A surface rich in charged and polar groups poses a problem for any binder: those groups are already well served by water, and burying them has a cost that new contacts must repay. The surface here spanned helices, loops and a strand of an NAD(P)-dependent iron-only hydrogenase iron-sulfur protein from Clostridia, and the binder was an antibody Fv. All structures and outcomes below were computed, and none was measured.

Target sequence: MKSLAELQKLKEEVESKIKLRHQEERIRVIVGMGTCGIAAGARDIINKLSDEIDKRNLGDITLTQVGCMGLCEKEPIIKIEKKDGSERTYGNIKADRVQKLVSEELVNERAVENWLITK

Starting antibody: VH: EVQLVESGGGVVQPGRSLRLSCAASGFTLNNYSMHWVRQAPGKGLEWVAVIYNGIDLTYYADSVKGRFTISRDNSKSTLYLQMNNLRAEDTAVYYCARGRVIYDLDNGYPSYYFSYWGQGTLVTVSS VL: QSVLTQPPSVSAAPGQKVTISCSGSSSNIGRYGVSWYQQLPGTAPKLLIYDNDNRKSGIPDRFSGSKSGTSATLGITGLQTGDEADYYCGTNESYTQPAVFGGGTKLTVL

Predicted complex (target, then binder):
């Protein structure tokens, strides 16, 4: 049986996790990290996104990874979700496309039309 | 350009208080988790406290819990560490650091790291 | 009682390669990403590697990171005298303790 102190620690951990997931964000960037995405280099992409977001001081952007998005042949897949509920989904995003995607979507809030995939 | 400049360090007697400041520029302070990390002379890095981005959720190392309070004033772009009941073992260079995170919705284990650091301010607690 | 264990020192000649280990547990390195920091004498720490193996922008490719199980490694090739510094690994322990560091490794370039 856990001590009272151990139960309080567990409670604090759970409460922190919940509170942190309710943070406000301007844009949420989601990278597919399922088996197909990992094989297509999605880990490398999420790390390059993180570096670009950090050096551009885009602190109101959250970077999130998820499992399979159901579009394996289009991976690596990046989804852009905005506060207003609008979404854009990009496929086949390799490392050489990350800087332009960040500049256009996260800084200028404009689509890179040629890279969109049907959803 | 991101800059973090700590101030408020000095020599104090045990039991006394100090307030450290970290002036932040080049970014919106409230958008980042901000941390204090200390380093005793000749020793390694020890995390001290966090204030999480967008909310006033704070946590402390056990060694300082109940004595130290982290806070921020977003209008002045300044992070603070109020240090009460100082002890000799609190002697250290205190750094403020900007935190960054990558979330993982599948396994629930985020990746935190400190992308920018100030140059530090020395606090010496001696009689 | 350090949660993350690093060798206290390593040394090698200019041009050589060195590795610095960081041993943790399933509750930290086994779950969370590892970061590496360089601290040149008299200066603040500087981020080199985050999320196990990703170099921060501007860091030379002779610095590399890796993770296997509950251990992480920083590799430095083509050693230069300017690499002489203390090196720290860092990771998370929990949401209420978002950072733990190794004890540090002093690199001497002979």
């Amino acid at each position: 049986m856990k001590s009272l102190a151990e139960l309080q620690k567990l409670k604090e951990e759970v409460e922190s996790k919940i509170k942190l997931r309710h943070q406000e964000e301007r844009i949420r960037v989601i990278v597919g990290m399922g088996t197909c995405g990992i094989a297509a280099g999605a880990r490398d992409i999420i790390n390059k996104l993180s570096d670009e977001i950090d050096k551009r001081n885009l602190g109101d952007i959250t970077l999130t990874q998820v499992g399979c998005m159901g579009l394996c042949e289009k991976e690596p897949i990046i989804k852009i979700e905005k506060k207003d509920g609008s979404e854009r989904t990009y496929g086949n995003i390799k490392a050489d496309r990350v800087q332009k995607l960040v500049s256009e979507e996260l800084v200028n809030e404009r689509a890179v039309e040629n890279w969109l995939i049907t959803k | 350009e991101v800059q973090l400049v700590e101030s408020g360090g000095g020599v104090v007697q045990p039991g006394r208080s100090l307030r450290l400041s970290c002036a932040a520029s080049g970014f919106t302070l409230n958008n980042y988790s901000m941390h204090w990390v200390r380093q005793a002379p000749g020793k390694g890095l020890e995390w001290v406290a966090v204030i999480y981005n967008g909310i006033d959720l704070t946590y402390y190392a056990d060694s300082v819990k109940g004595r130290f309070t982290i806070s921020r004033d977003n209008s002045k772009s300044t992070l603070y560490l109020q240090m009460n009941n100082l002890r000799a073992e609190d002697t250290a260079v205190y750094y403020c650091a900007r935190g960054r995170v990558i979330y993982d919705l599948d396994n629930g284990y985020p990746s935190y790291y400190f992308s920018y650091w100030g140059q530090g301010t020395l606090v010496t607690v001696s009689s | 009682q350090s949660v993350l264990t690093q060798p206290p020192s390593v040394s090698a000649a200019p041009g050589q390669k060195v590795t610095i280990s960081c041993s943790g547990s399933s509750s930290n390195i086994g779950r969370y990403g590892v970061s590496w920091y360089q601290q040149l004498p008299g200066t603040a720490p500087k981020l080199l590697i985050y999320d196990n193996d990703n170099r921060k922008s501007g860091i030379p490719d002779r610095f590399s990171g890796s993770k296997s199980g509950t251990s992480a490694t920083l590799g430095i090739t083509g050693l230069q005298t300017g690499d002489e510094a203390d090196y720290y690994c860092g990771t998370n322990e929990s949401y209420t303790q978002p950072a733990v560091f190794g004890g540090g490794t002093k690199l001497t370039v002979l």

Numbering is sequential along each chain, and antibody residues are marked heavy or light. At the start, heavy CDR-H3 paired backbone to backbone with target L63 and Q65, heavy CDR-H1 met the target loop around N57, and both chains touched the helix bearing target D54.

The first candidate combined heavy S115R and light T96H. The serine had hydrogen-bonded to target D54, and the threonine had rested against target E12. Predicted affinity stood below that of the starting design. The model gave no reliable placement, so it was unclear which mutation was responsible.

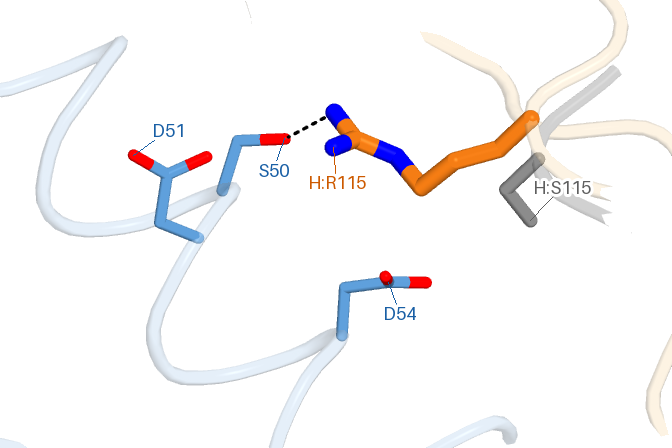
Heavy S115R near target S50, D51 and D54, with the old side chain gray, the new one orange and target residues blue. Here and below, any dashes link polar atoms that lie close in one sampled model; the text follows the consensus of the predictions, so the two can differ.

Heavy Y32R came with light T96I. The CDR-H1 tyrosine had lain against target N57 and G59 and hydrogen-bonded to their backbone, while light T96 touched target E12. The pair left the antibody a much weaker predicted binder, with no dependable pose. Losing a flat ring against the loop may have mattered, though neither mutation was tested alone.

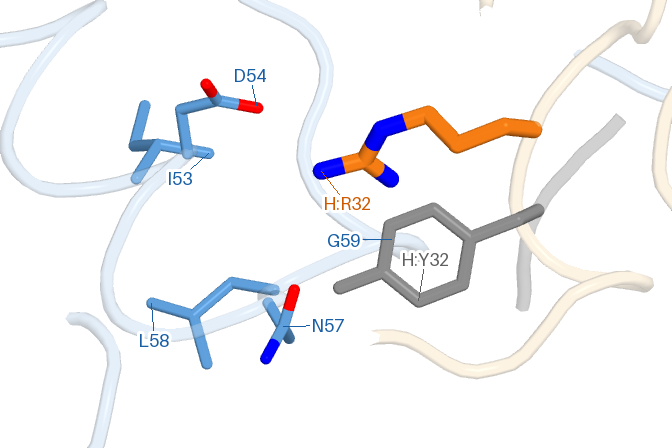
Heavy Y32R beside target N57, L58 and G59.

Heavy F27V shortened a CDR-H1 side chain that packed against target N57. On evaluation, this candidate was predicted to bind more weakly than the running best. Its placement was uncertain, and the contacts offered no firm explanation.

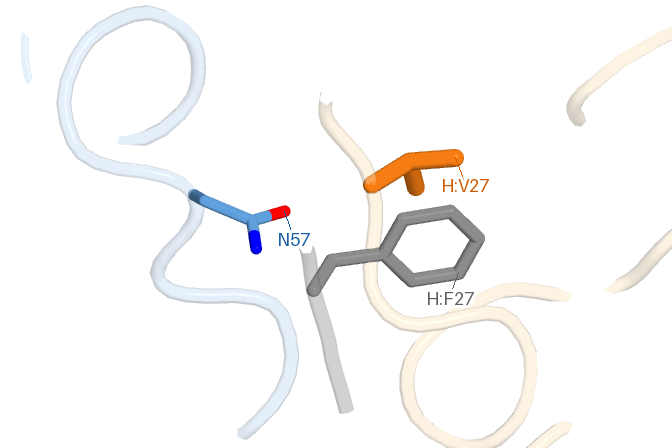
Heavy F27V beside target N57.

Heavy N31L was paired with light S57Q. The asparagine had touched target G59, and the serine had only grazed target D51 and K55. The predicted binding outlook was positive, and this candidate became the running best. Heavy L31 spread across target E24, G59 and D60, while light Q57 remained marginal and heavy L57 lost target K19. Broader packing by leucine was the likelier cause, although it was not isolated.

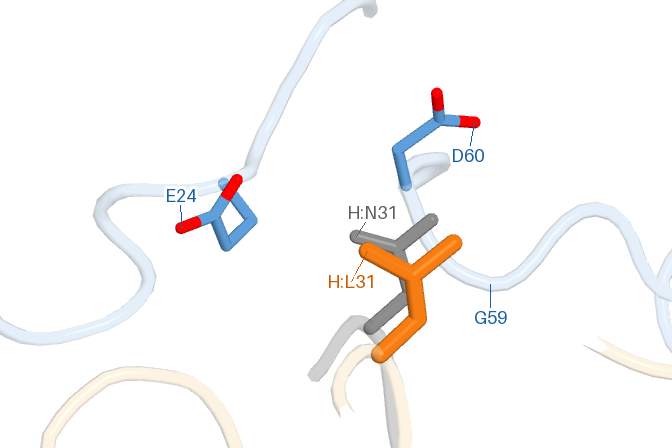
Heavy N31L among target E24, G59 and D60.

Heavy L31T, D106W and Y113K came together. They replaced the new leucine, an aspartate that touched target V66 and hydrogen-bonded to the backbone of G67, and a tyrosine hydrogen-bonded to target S50. Against the target, the variant was predicted to perform far worse than the running best. No trustworthy pose emerged, and with several contacts disturbed, the loss could not be apportioned.

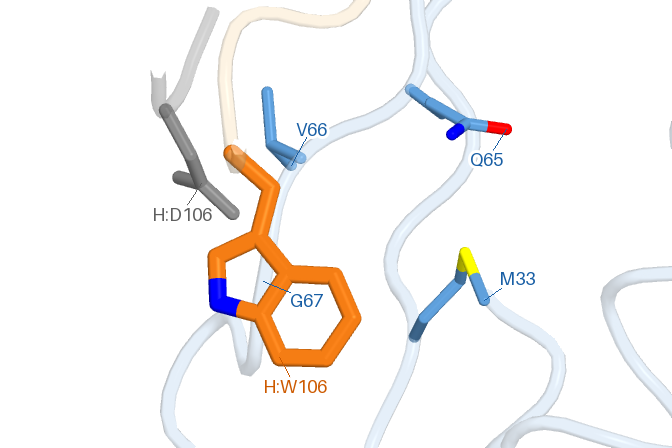
Heavy D106W near target M33, Q65, V66 and G67.

Heavy Y113R and light Y95W altered the partner of target S50 and a CDR-L3 ring that now merely brushed target E15. With both introduced, predicted affinity fell sharply, and the complex could not be placed reliably. Both candidates with a cation at heavy 113 had fared badly, hinting that tyrosine suited it better, though each carried other mutations.

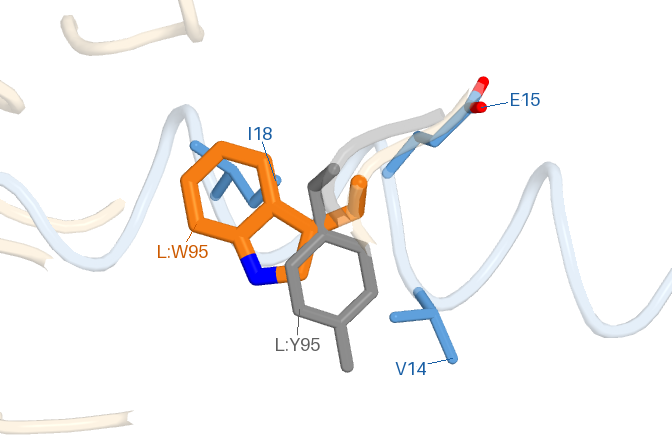
Light Y95W, laid onto the earlier design's pose, near target V14, E15 and I18.

Heavy S115Y again replaced the serine bonded to target D54, this time with light S94D, at a position without steady contact. Predicted affinity stood far below that of the running best, and the pose was unresolved. Arginine and tyrosine are both much larger than serine, so crowding at heavy 115 was a plausible reading.

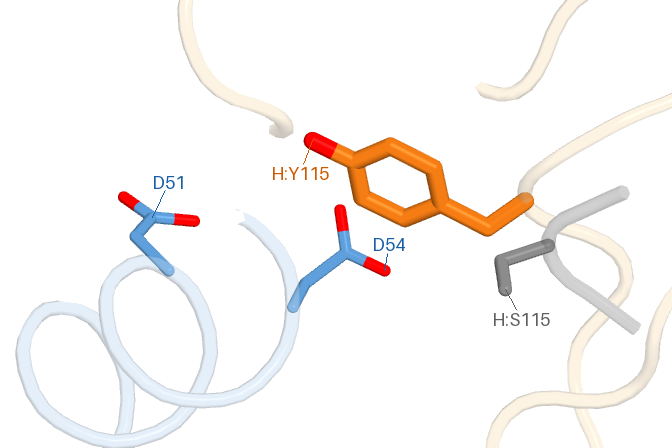
Heavy S115Y beside target D51 and D54.

Heavy Y103N was combined with light Y32D. The heavy tyrosine had packed against target K19, T62 and T64 while its backbone paired with L63 and Q65; the light tyrosine had no lasting contact. The mutations left a far weaker binder in the prediction, with no credible pose. Asparagine can make the same backbone bonds, but the ring's packing may have been needed to hold them in place.

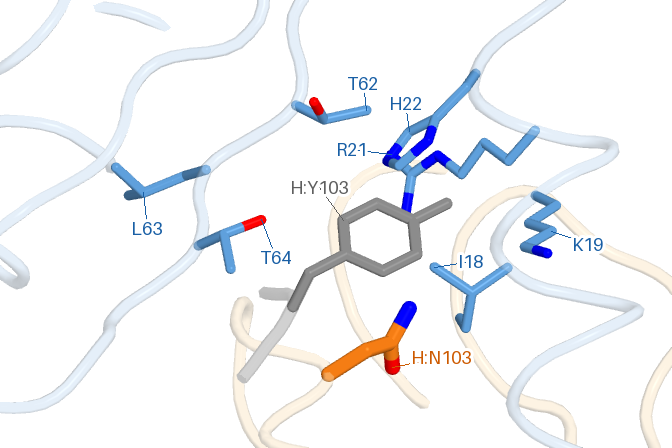
Heavy Y103N near target I18, H22, T62, L63 and T64.

Heavy R98G removed a CDR-H3 arginine that formed a salt bridge with target D54 and hydrogen-bonded to its backbone and to target N57. Evaluated alone, it was predicted to bind far more weakly than the running best. No settled pose remained. Glycine could replace none of these bonds and may also have loosened the base of the loop.

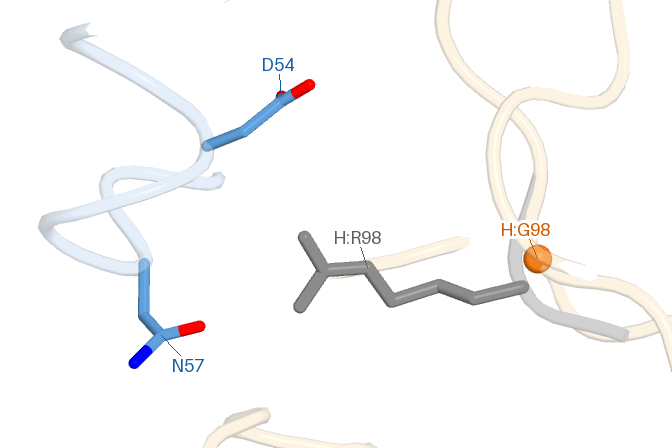
Heavy R98G beside target D54 and N57.

Heavy N30R, Y32F and I55H followed. Only the tyrosine had steadily touched the target, at N57 and G59. The computed outlook was favorable, and all three were carried forward. Heavy R30 formed a salt bridge with target E24, heavy H55 packed against target Q23, and heavy R100 gained a salt bridge with target D54. Heavy F32 kept the ring's packing without its hydrogen bonds, suggesting that the hydroxyl was dispensable, though credit for the gain could not be divided.

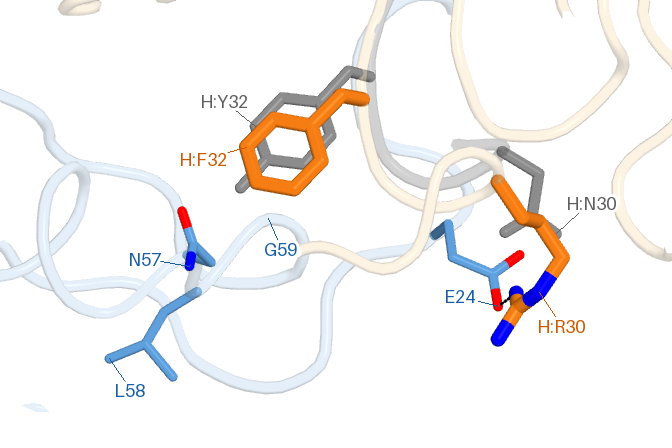
Heavy Y32F and N30R near target E24, N57, L58 and G59.

Heavy F27G and light Y50N each removed a ring. The first had packed against target N57; the second, in the framework, had lain against target S50 and hydrogen-bonded to N47 and D51. The variant was predicted to perform on par with the running best and was not kept. Both new residues made only glancing contact, but gains elsewhere, including heavy Y116 against target D54 and light D51 bonding to target Q65, may have compensated. Why glycine was tolerated at heavy 27 when valine had not been remained unexplained.

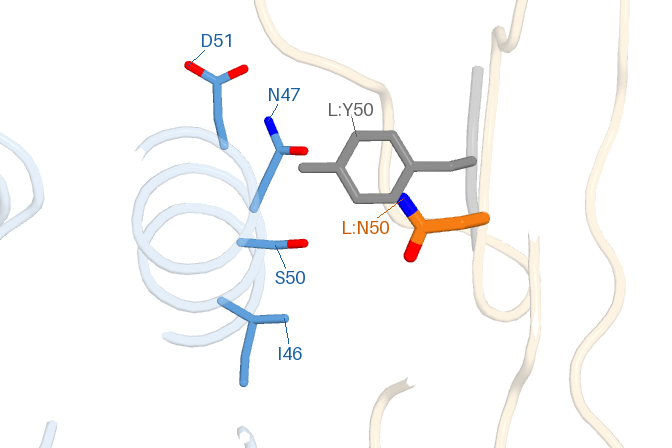
Light Y50N near target I46, N47, S50 and D51.

Heavy F32L and V101I were joined by light Y95F. Heavy F32 had packed against target N57 and G59, heavy V101 had grazed target L63, and light Y95 now touched target K17 and hydrogen-bonded to its backbone. With these introduced, modelled affinity dropped steeply and no pose was dependable. Loss of either the heavy ring or the light hydroxyl could have contributed.

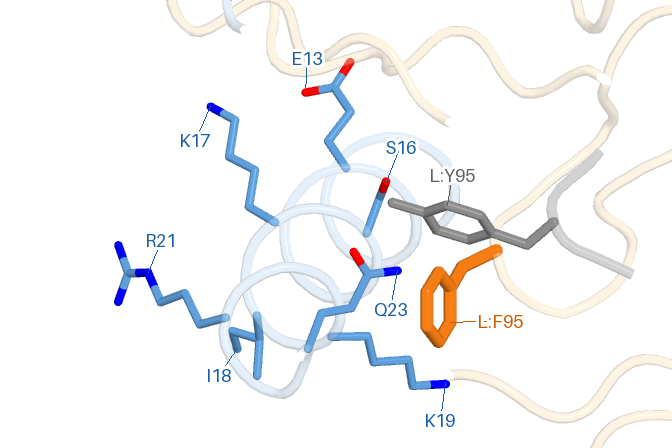
Light Y95F near target S16, K17, I18 and R21.

Heavy Y116R replaced a CDR-H3 tyrosine in faint contact with target D54 and K55. Predicted affinity stood level with that of the running best, which was retained. The arginine formed a salt bridge with target D54, but heavy R100 lost its own, so one ion pair seemed simply to have replaced another.

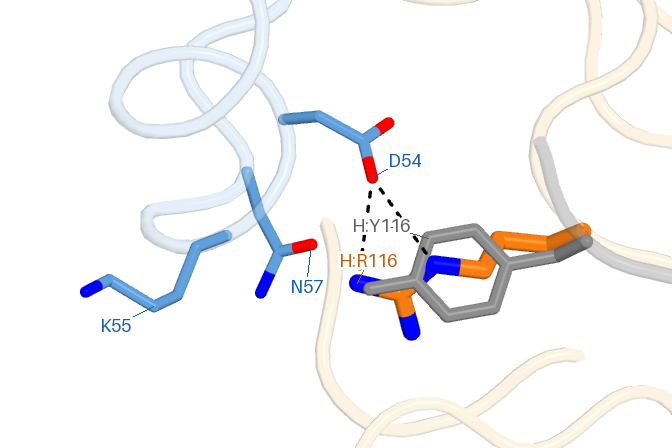
Heavy Y116R beside target D54, K55 and N57.

Heavy Y52I, at a CDR-H2 position then without steady contact, accompanied heavy R98K, at the arginine holding target D54 and N57. They left the antibody a much poorer predicted binder, without a reliable pose. Lysine keeps the charge but lacks the branched guanidinium group. Together with the glycine result, this suggested a need for arginine's hydrogen-bonding geometry, although heavy Y52I may have contributed.

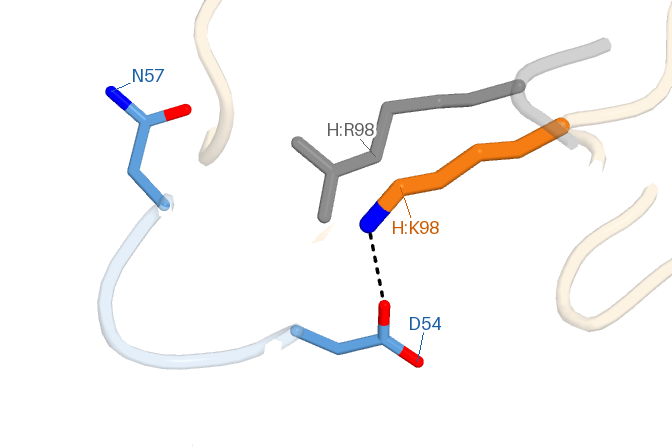
Heavy R98K beside target D54 and N57.

Heavy Y112E changed a CDR-H3 residue with no stable target contact. On evaluation, it was predicted to bind far more strongly than the running best, and took its place. The glutamate formed a salt bridge with target R21, while heavy Y52 also settled against R21 and heavy Y103 shifted from target T62 to V14. Pairing with that arginine probably helped seat its helix against the antibody.

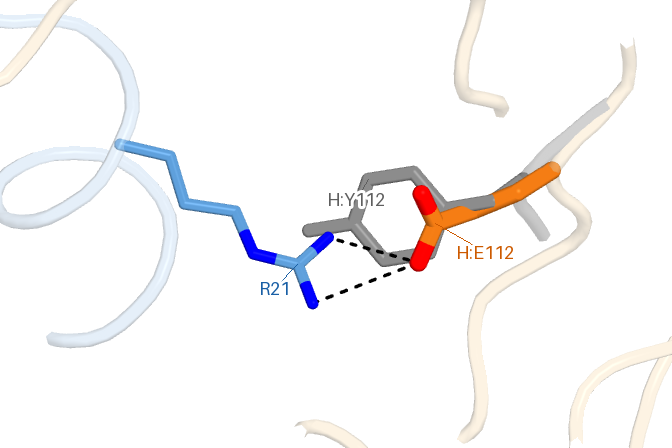
Heavy Y112E beside target R21.

Heavy L31Q and G54F came with light R55K. The leucine had covered target E24, G59 and D60, the CDR-H2 glycine had paired with the backbone of target R21, and the arginine had skimmed target N47 and D51. The predicted outlook was negative. Heavy Q31 retained only target G59, and light K55 stayed marginal. Heavy F54 packed against target K17, L20, R21 and E24, but the backbone bond was gone, as was heavy Y52's contact with R21. The added bulk apparently did not repay these losses.

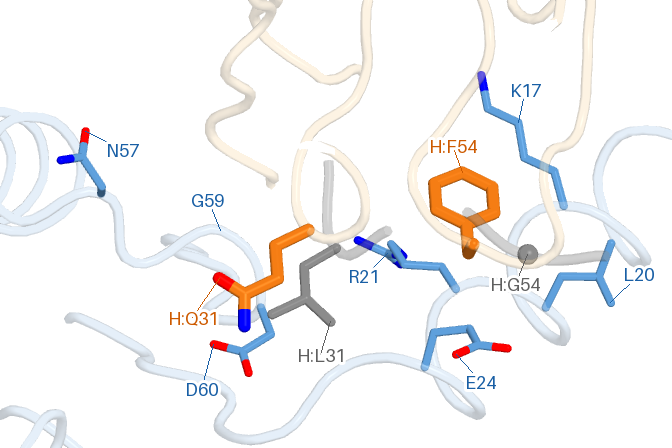
Heavy G54F and L31Q near target K17, L20, R21, E24, G59 and D60.

Heavy V101I, now alone, enlarged a side chain that lightly touched target R21 and L63. It was predicted to perform as well as the running best and was not adopted. Isoleucine remained peripheral, additionally brushing target H22, which suggested that its earlier companions, heavy F32L and light Y95F, had caused that candidate's decline.

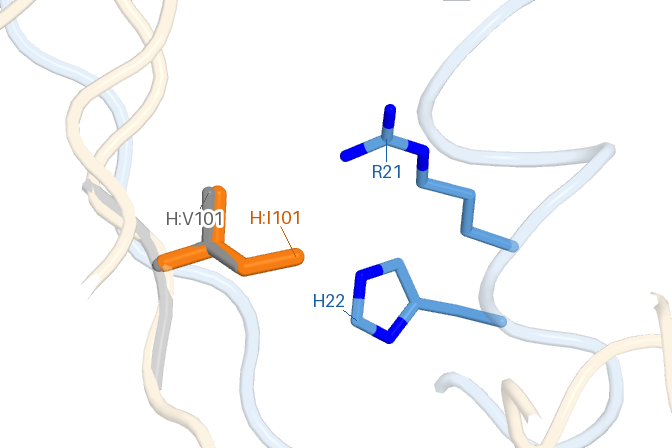
Heavy V101I beside target R21 and H22.

The best design overall carried heavy N30R, N31L, Y32F, I55H and Y112E with light S57Q. It had a confidently modelled interface and was predicted to bind far better than the start.

Final antibody: VH: EVQLVESGGGVVQPGRSLRLSCAASGFTLRLFSMHWVRQAPGKGLEWVAVIYNGHDLTYYADSVKGRFTISRDNSKSTLYLQMNNLRAEDTAVYYCARGRVIYDLDNGYPSEYFSYWGQGTLVTVSS VL: QSVLTQPPSVSAAPGQKVTISCSGSSSNIGRYGVSWYQQLPGTAPKLLIYDNDNRKQGIPDRFSGSKSGTSATLGITGLQTGDEADYYCGTNESYTQPAVFGGGTKLTVL

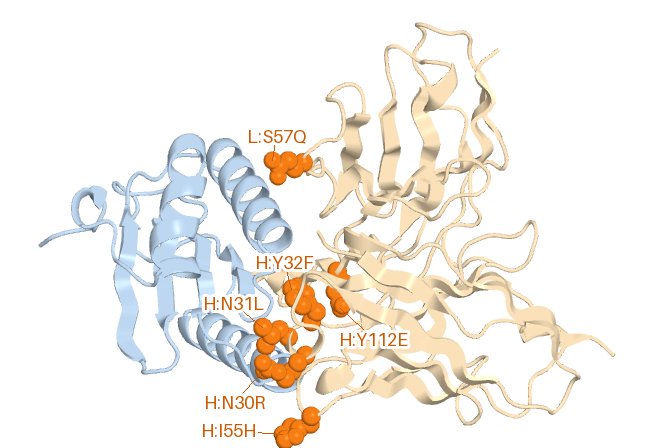
The final complex, with the target pale blue, the binder pale orange and side chains that differ from the start as orange spheres.

The predictions favored a binder that paired its backbone with target L63 and Q65, supported by aromatic heavy Y103 and aliphatic heavy L105. The clearest side-chain preferences, each shown by a single mutation, were arginine at heavy 98 for target D54 and N57, and glutamate at heavy 112 for target R21. Combined mutations more tentatively favored a cation at heavy 30 for target E24, leucine at heavy 31 and a ring at heavy 32 against the target loop, and tyrosines at heavy 113 and light 95. They argued against bulk at heavy 54 and 115, where small residues made hydrogen bonds, and against valine at heavy 27. Another cation at target D54 brought no predicted gain; the salt bridges that accompanied improvement mostly reached charged target residues that had lacked a partner.